# Editing an antibody Fv against an ArsR family regulator

The target is an ArsR family transcriptional regulator from Thermoproteaceae, possibly one domain of it: MSKPSFPLHYVIYQYLKMKKESSIKDLMQALKAFGYENVDEGEVLRVLMRLELNGLVAVSTDRKYKYYIKLRQ

The starting Fv, with heavy (HC) and light (LC) chains each numbered sequentially: VH: EVQLVQSGAEVKKPGSSVKVSCKASGGSVRRMAISWVRQAPGQGLEWMGVIIPMLGLLNYAQKFQGRVTITADESTSTAYMELSSLRSEDTAVYYCARMSSDSDALPSWGQGTLVTVSS VL: NFMLTQPHSVSESPGKTVTISCTRSSGSIVANGVQWYQQRPGSAPTTVIYENSKRPSGVPDRFSGSIDSSSNSASLTISGLKTEDEADYYCQSVEIPLDITVFGGGTKLTVL

The two are predicted to dock like this:
């Protein structure tokens, strides 16, 4: 009842529009604060890949084997 | 399970407006994405727009921009679609549908509301 | 901005297999995904395939979905056709992130 009943990509994209860029850790924290308390990193990465395939974000790795996301355009 | 119950059939004159309601049960409309889809007799499905109240998000199909207004009332858990400047070609069954939480599918549909526009 | 093209009608005999195509005019069908709906006269559509190939609970496994990135198209395949499969079938896709939604023109399936 308390968690959103709509696709995760809406929240992810709105967050990135505000922040312009984010580590995956910061993104996961924000999603939990919004109400996605049990969100899986794999699930978030799948959404990020959809956004990247549509030219909306760029996903890269950093030296910690962590993902970093930048809004494109 | 979410159920969507729509208001009853309406007969309208050209130039008037219609406002169709869609009451959600089994969850709050605030936390849902509700799309509106219409179907003229013998024709296909035509998407009109979507509202996500929690995000303040509202998108209309370009064809209906300027004539359609989609709103939600959280206190009654009801979404509304209002179509203005009605013409005979607006005669259709109007559906509300809830988006899935996991995909872009529309797994739950209202029963449909027939709107007939005639003189 | 994009269109989904389906054949207007298909027909086949009970027990046989039919495939209904759905071609997306622009933007990647793989990246945006496809759903399939069945609609009988006088009823709201019901989902038979979501996320390209997944079946909701209660949909028989003789319904299957696939996508082809090279042709930018999707297919709904119904094997072991039954007379109750006679209905209109619509594909649906979106343009993320705002989920601008488009339906195909629909395919009337006749089971003879």
């Amino acid at each position: 009842m308390s968690k959103p009943s709509f696709p995760l990509h809406y929240v992810i994209y709105q967050y990135l529009k505000m922040k312009k860029e984010s580590s995956i850790k910061d993104l996961m924290q924000a999603l939990k604060a919004f109400g996605y308390e049990n969100v899986d990193e794999g699930e978030v990465l799948r959404v990020l890949m959809r956004l990247e395939l549509n030219g909306l974000v760029a996903v890269s790795t950093d030296r910690k084997y962590k993902y970093y996301i930048k809004l494109r355009q | 399970e979410v159920q969507l119950v729509q208001s009853g059939a309406e007969v309208k004159k050209p130039g008037s407006s219609v406002k169709v309601s869609c009451k959600a049960s089994g969850g709050s409309v605030r936390r849902m994405a509700i799309s509106w889809v219409r179907q003229a007799p013998g024709q296909g499905l035509e998407w009109m727009g979507v509202i996500i109240p929690m995000l303040g998000l509202l998108n209309y199909a370009q064809k209906f921009q300027g004539r359609v207004t989609i709103t939600a009332d959280e206190s009654t858990s009801t979404a509304y679609m209002e179509l203005s400047s009605l013409r005979s070609e607006d005669t259709a069954v109007y559906y509300c549908a809830r988006m899935s939480s996991d995909s872009d599918a529309l797994p739950s549909w209202g029963q449909g509301t027939l709107v007939t526009v005639s003189s | 901005n994009f269109m989904l093209t389906q054949p207007h009608s298909v027909s086949e005999s009970p027990g046989k297999t039919v495939t209904i195509s759905c071609t997306r005019s622009s933007g990647s069908i793989v990246a945006n995904g496809v759903q399939w709906y069945q609609q009988r006269p006088g009823s709201a559509p019901t989902t038979v395939i979501y996320e390209n190939s997944k079946r909701p609970s209660g949909v028989p496994d003789r319904f299957s979905g696939s996508i082809d990135s090279s042709s930018n198209s999707a297919s709904l395949t119904i094997s072991g056709l039954k007379t109750e499969d006679e209905a209109d079938y619509y594909c649906q896709s979106v343009e993320i992130p705002l989920d601008i939604t488009v339906f195909g023109g629909g395919t009337k399936l006749t089971v003879l």

Every structure and every shift in binding here comes from prediction, not measurement.

## CDR-H3 and CDR-L1

The first variant is HC M99L + LC G33P. HC Met99, in CDR-H3, rests against target Pro7 and Tyr10, while LC Gly33, in CDR-L1, has no steady contact. Provided both edits are present, the binder's hold is predicted to tighten, and this becomes the running best.

HC Leu99 keeps the same partners, and LC Pro33 grazes target Arg50. LC Ile96 gains target Leu56, while HC Asp104 loses a hydrogen bond to target His9. Both new residues are less flexible, which may steady the loops, but neither can take the credit alone.

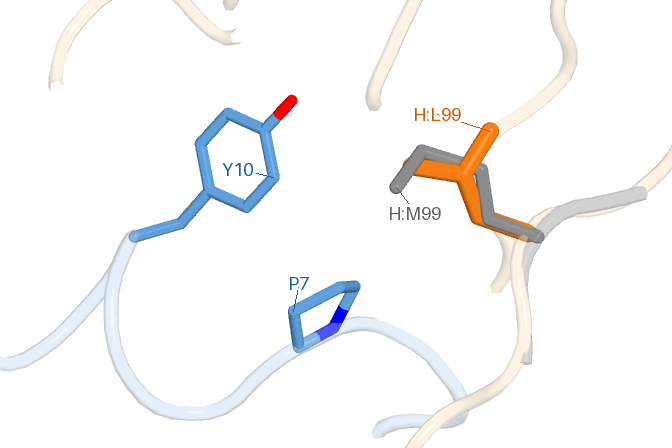
HC M99L beside target Pro7 and Tyr10, with the old side chain gray, the new one orange and target residues blue. Here and below, any dashes link polar atoms that lie close in one sampled model; the text counts only contacts that most of the models share.

## Around target Phe6, Tyr10 and Arg50

Next is HC A33F + LC I96W. HC Ala33, in CDR-H1, only brushes target Ser5 and Phe6, whereas LC Ile96, in CDR-L3, nestles among target His9, Arg50, Leu51, Asn54 and Leu56. After these edits, the binder shows a large predicted loss in affinity relative to the running best. The complex cannot be placed reliably, so crowding by one or both rings is only an inference.

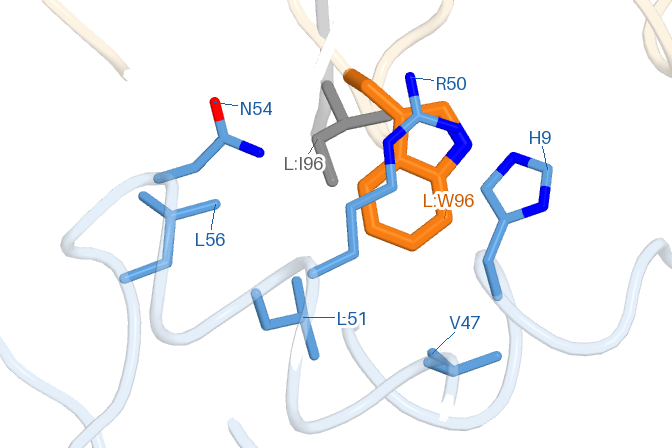
LC I96W with target His9, Val47, Arg50, Leu51, Asn54 and Leu56.

HC A33K changes only that alanine beside target Ser5 and Phe6. It seems that this edit, placed in the running best, is strongly unfavorable to predicted binding. No trustworthy pose emerges. A long, charged side chain probably fits poorly so close to the target's phenyl ring.

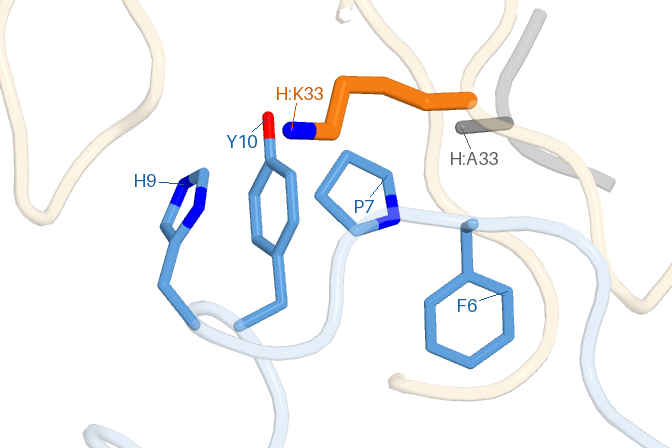
HC A33K laid onto the earlier design's pose, with target Phe6, Pro7, His9 and Tyr10.

HC R31H + LC D99Y replaces two charged residues. HC Arg31 touches target Ser2 and shares a backbone hydrogen bond with target Ser5. LC Asp99, in CDR-L3, hydrogen-bonds to target His9 and Tyr10 and leans on the latter. With this pair present, the hold is expected to loosen sharply. The new contacts are uncertain, though tyrosine may be too bulky for the aspartate's place.

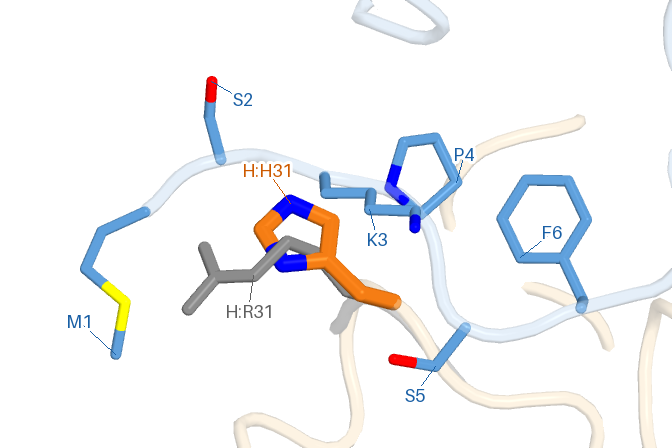
HC R31H laid onto the earlier design's pose, with target Met1 through Phe6.

In HC L55W + LC P97L, the CDR-H2 leucine being replaced lies against target Phe6, Tyr10, Val11, Gln14 and Phe34, and the CDR-L3 proline against target Tyr13 and Leu56. After the swap, computed affinity falls far below the running best. There is no dependable structure to inspect. Tryptophan could overfill the largely hydrophobic patch, but either edit may be responsible.

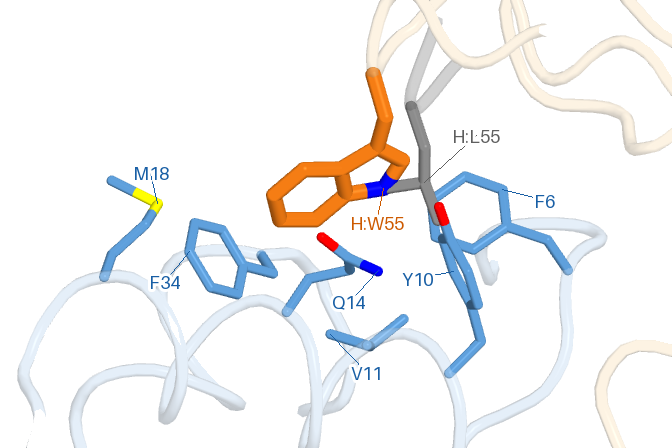
HC L55W among target Phe6, Tyr10, Val11, Gln14, Met18 and Phe34.

HC A33W + LC N32L alters the alanine near target Ser5 and Phe6, along with a CDR-L1 asparagine that hydrogen-bonds to target Arg50 and Asn54. The combination appears highly unfavorable to modelled binding, and its geometry is unresolved. Leucine cannot make side-chain hydrogen bonds, and every enlargement of HC Ala33 has now accompanied a large loss, suggesting little room there.

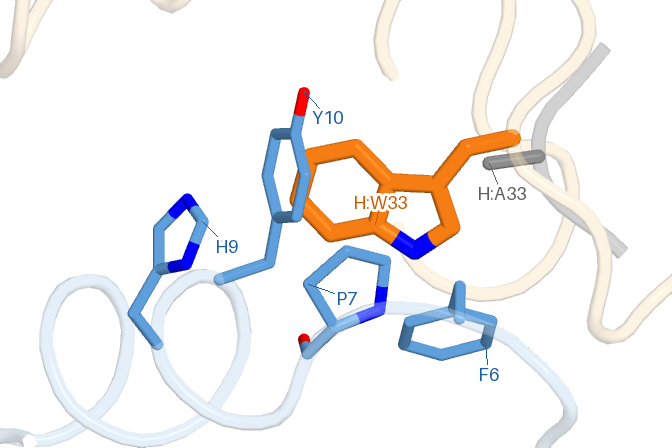
HC A33W laid onto the earlier design's pose, with target Phe6, Pro7, His9 and Tyr10.

HC S100A + LC D99A edits a CDR-H3 serine that skims target Ser5, Phe6 and Pro7, and the aspartate bonded to target His9 and Tyr10. Provided both alanines are present, the predicted hold tightens, and both are carried forward.

HC Ala100 skims the same residues. LC Ala99 gives up the hydrogen bonds but stays against target Tyr10, which gains LC Ile96 as a neighbor and loses HC Leu57. Perhaps those bonds do not repay the cost of stripping water from a carboxylate, although the serine edit could also contribute.

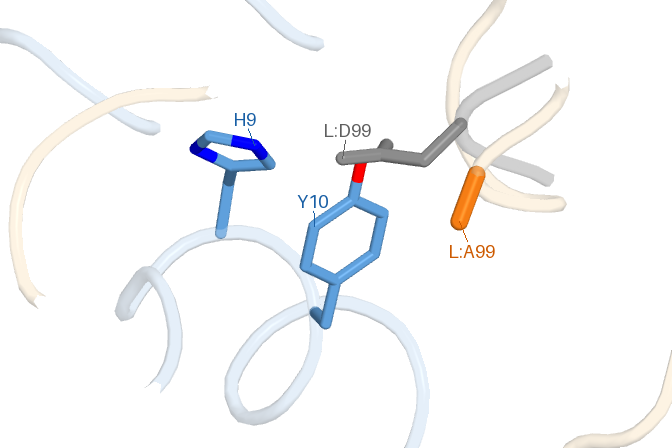
LC D99A beside target His9 and Tyr10.

## The target's N-terminal loop and the light-chain loops

HC S101W + LC P97V replaces a serine lying on target Ser5 and the proline touching target Tyr13 and Leu56. After these edits, the binder is predicted to lose much of its affinity. No convincing arrangement is found. The indole may collide with the target's N-terminal loop, or branched valine may distort CDR-L3.

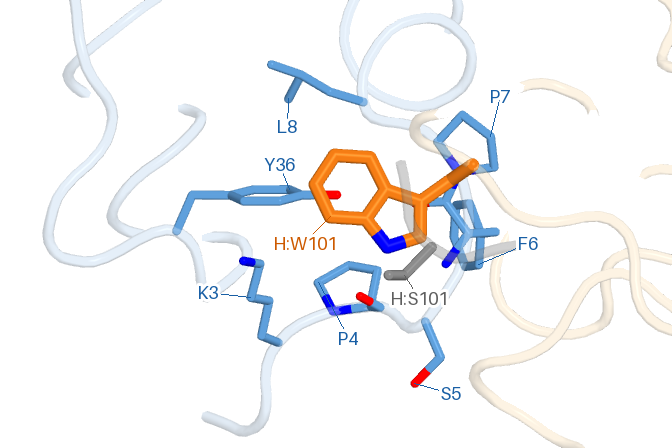
HC S101W laid onto the earlier design's pose, with target Lys3 through Leu8 and Tyr36.

LC K54E reverses the charge of a CDR-L2 residue with no lasting target contact. Placed in the running best, it seems inconsequential for predicted binding and is not kept. The glutamate finds no partner either, probably because it lies too far from the target.

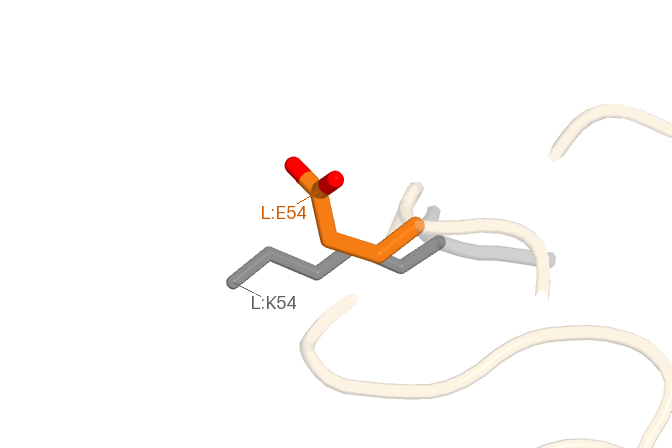
LC K54E, with no target residue near enough to draw.

Now take HC D104I + LC A31Y. HC Asp104 hydrogen-bonds to target His9 and forms a salt bridge with target Arg50, while the LC Ala31 backbone bonds to target Arg50 and Asn54. With both edits in place, the computed hold loosens greatly. The pose is too doubtful to read, but isoleucine can supply neither of the aspartate's polar interactions, a plausible cause.

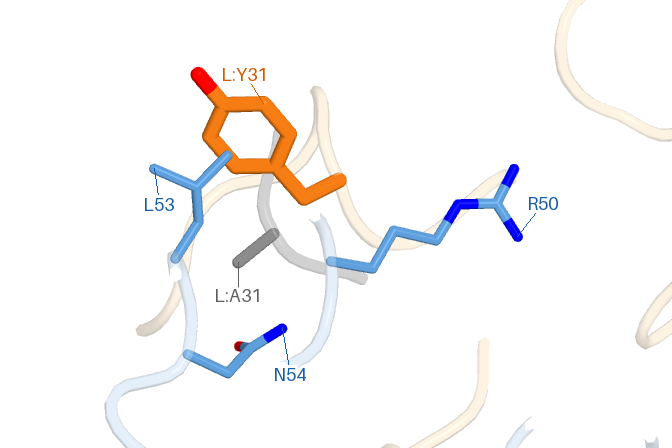
LC A31Y with target Arg50, Leu53 and Asn54.

## Along the target helix bearing Tyr10 and Tyr13

HC L55N + LC P97Y changes the leucine on target Phe6, Tyr10, Gln14 and Phe34, and the proline on target Tyr13 and Leu56. After this pair, predicted affinity drops steeply relative to the running best.

HC Asn55 reaches only target Phe6 and Val11, while LC Tyr97 retains the proline's partners. Among other shifts, LC Ile96 trades target Tyr10 and Leu56 for His9. A polar amide likely covers the aromatic patch poorly, though the tyrosine may share the blame.

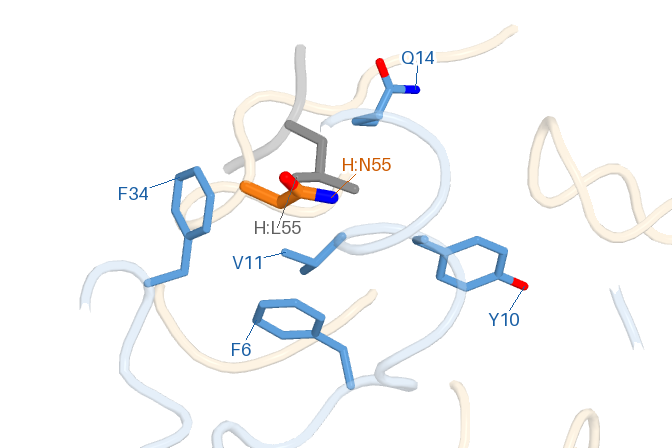
HC L55N with target Phe6, Tyr10, Val11, Gln14 and Phe34.

LC P97K replaces just the proline against target Tyr13 and Leu56. It seems that this edit is strongly favorable to predicted binding, and it joins the running best.

LC Lys97 touches the same residues, with no salt bridge seen. Elsewhere, HC Ala33 settles onto target Phe6, HC Leu55 onto target Val11 and LC Ile96 onto target His9. Lysine's slender, flexible chain may preserve local packing while letting the Fv seat better. Leucine, valine and tyrosine here each came with a heavy-chain edit, so their own effects remain unknown.

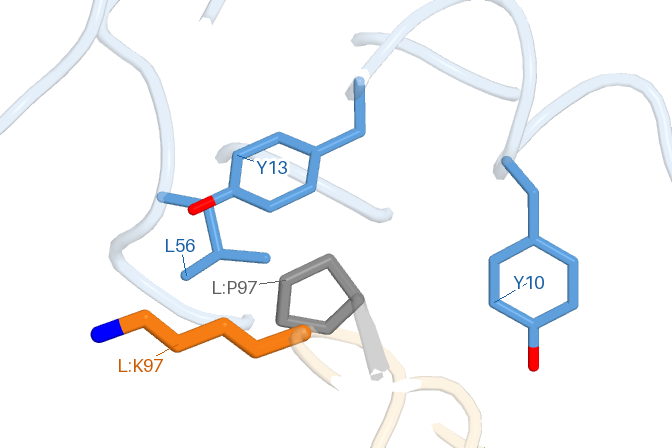
LC P97K with target Tyr10, Tyr13 and Leu56.

## CDR-L1 and target Arg50

LC A31Y now comes alone, at an alanine that touches target Leu53 and bonds through its backbone to target Arg50. Provided this is the only edit, the hold is expected to stay about the same, and alanine is retained.

Tyrosine keeps both interactions, presumably because a backbone bond depends little on the side chain. This points toward HC D104I as the cause of the earlier paired loss, although the running best has changed since.

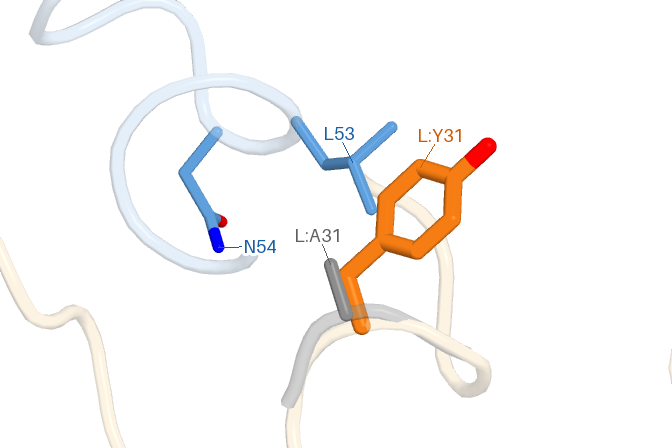
LC A31Y beside target Leu53 and Asn54.

HC S103G + LC N32M edits a serine grazing target Pro7 and the asparagine bonded to target Arg50 and Asn54. After both, the binder shows rough parity in predicted affinity with the running best, and neither is adopted.

LC Met32 lies against target Arg50 without those bonds. That arginine loses its salt bridge to HC Asp104 but gains a backbone bond from LC Val30, while HC Asp104 bonds to target Tyr10. The gains and losses may cancel.

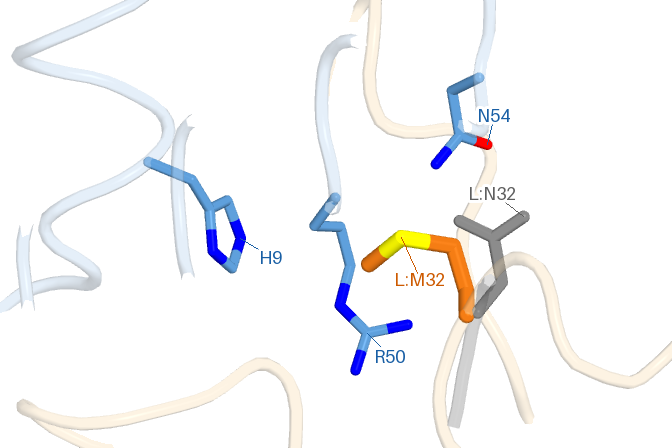
LC N32M with target His9, Arg50 and Asn54.

## Beside target Ser5

HC M32F + HC A100E changes two residues in light contact with target Ser5 and Phe6, the alanine also brushing target Pro7. In the running best, the pair seems unfavorable to computed binding and is dropped.

HC Phe32 now rests on target Ser5, and HC Glu100 still only skims the loop. These contacts do not explain the loss, though an unpaired charge might.

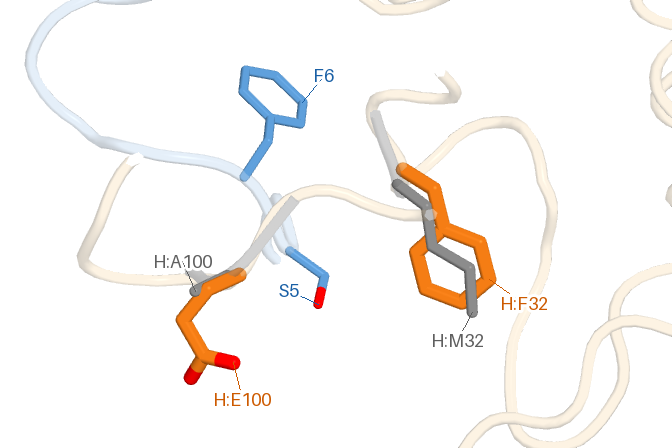
HC A100E and HC M32F with target Ser5 and Phe6.

## The whole interface

The best design carries HC M99L + HC S100A + LC G33P + LC P97K + LC D99A. It has a confidently modelled interface and is predicted to bind far better than the start.

Its sequence: VH: EVQLVQSGAEVKKPGSSVKVSCKASGGSVRRMAISWVRQAPGQGLEWMGVIIPMLGLLNYAQKFQGRVTITADESTSTAYMELSSLRSEDTAVYYCARLASDSDALPSWGQGTLVTVSS VL: NFMLTQPHSVSESPGKTVTISCTRSSGSIVANPVQWYQQRPGSAPTTVIYENSKRPSGVPDRFSGSIDSSSNSASLTISGLKTEDEADYYCQSVEIKLAITVFGGGTKLTVL

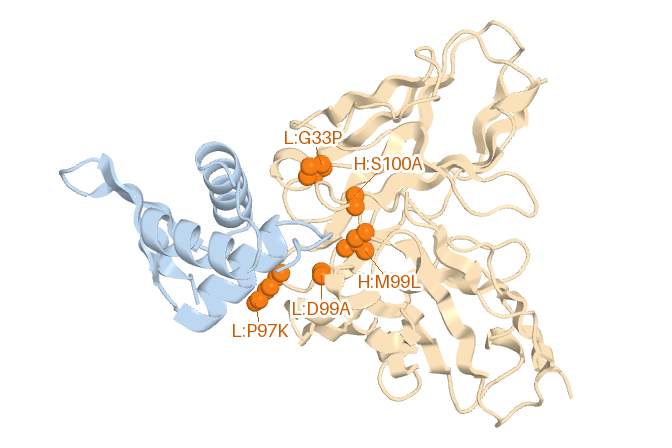
The final complex, with the target pale blue, the binder pale orange and side chains that differ from the start as orange spheres.

The predictions favor medium-sized hydrophobic side chains over the target's aromatic patch of Phe6, Tyr10 and Phe34, supplied by HC Ile52, Met54 and Leu55, with HC Leu99 on target Pro7. They favor small residues alongside, most clearly HC Ala33 and, on paired evidence, HC Ala100 and LC Ala99.

On the target's helices, they favor aliphatic LC Ile96 and flexible LC Lys97, the only gain traced to a single edit. Target His9, Arg50 and Asn54 take polar partners from HC Asp104, LC Asn32 and the LC Ala31 backbone, a network that tolerates some rearrangement.

Above all, the predictions argue against bulk or charge at HC position 33. Less certainly, because those edits came in pairs, they disfavor tryptophan at HC 55, HC 101 or LC 96, a polar residue at HC 55, tyrosine at LC 99, glutamate at HC 100 and a hydrophobic replacement for HC Asp104.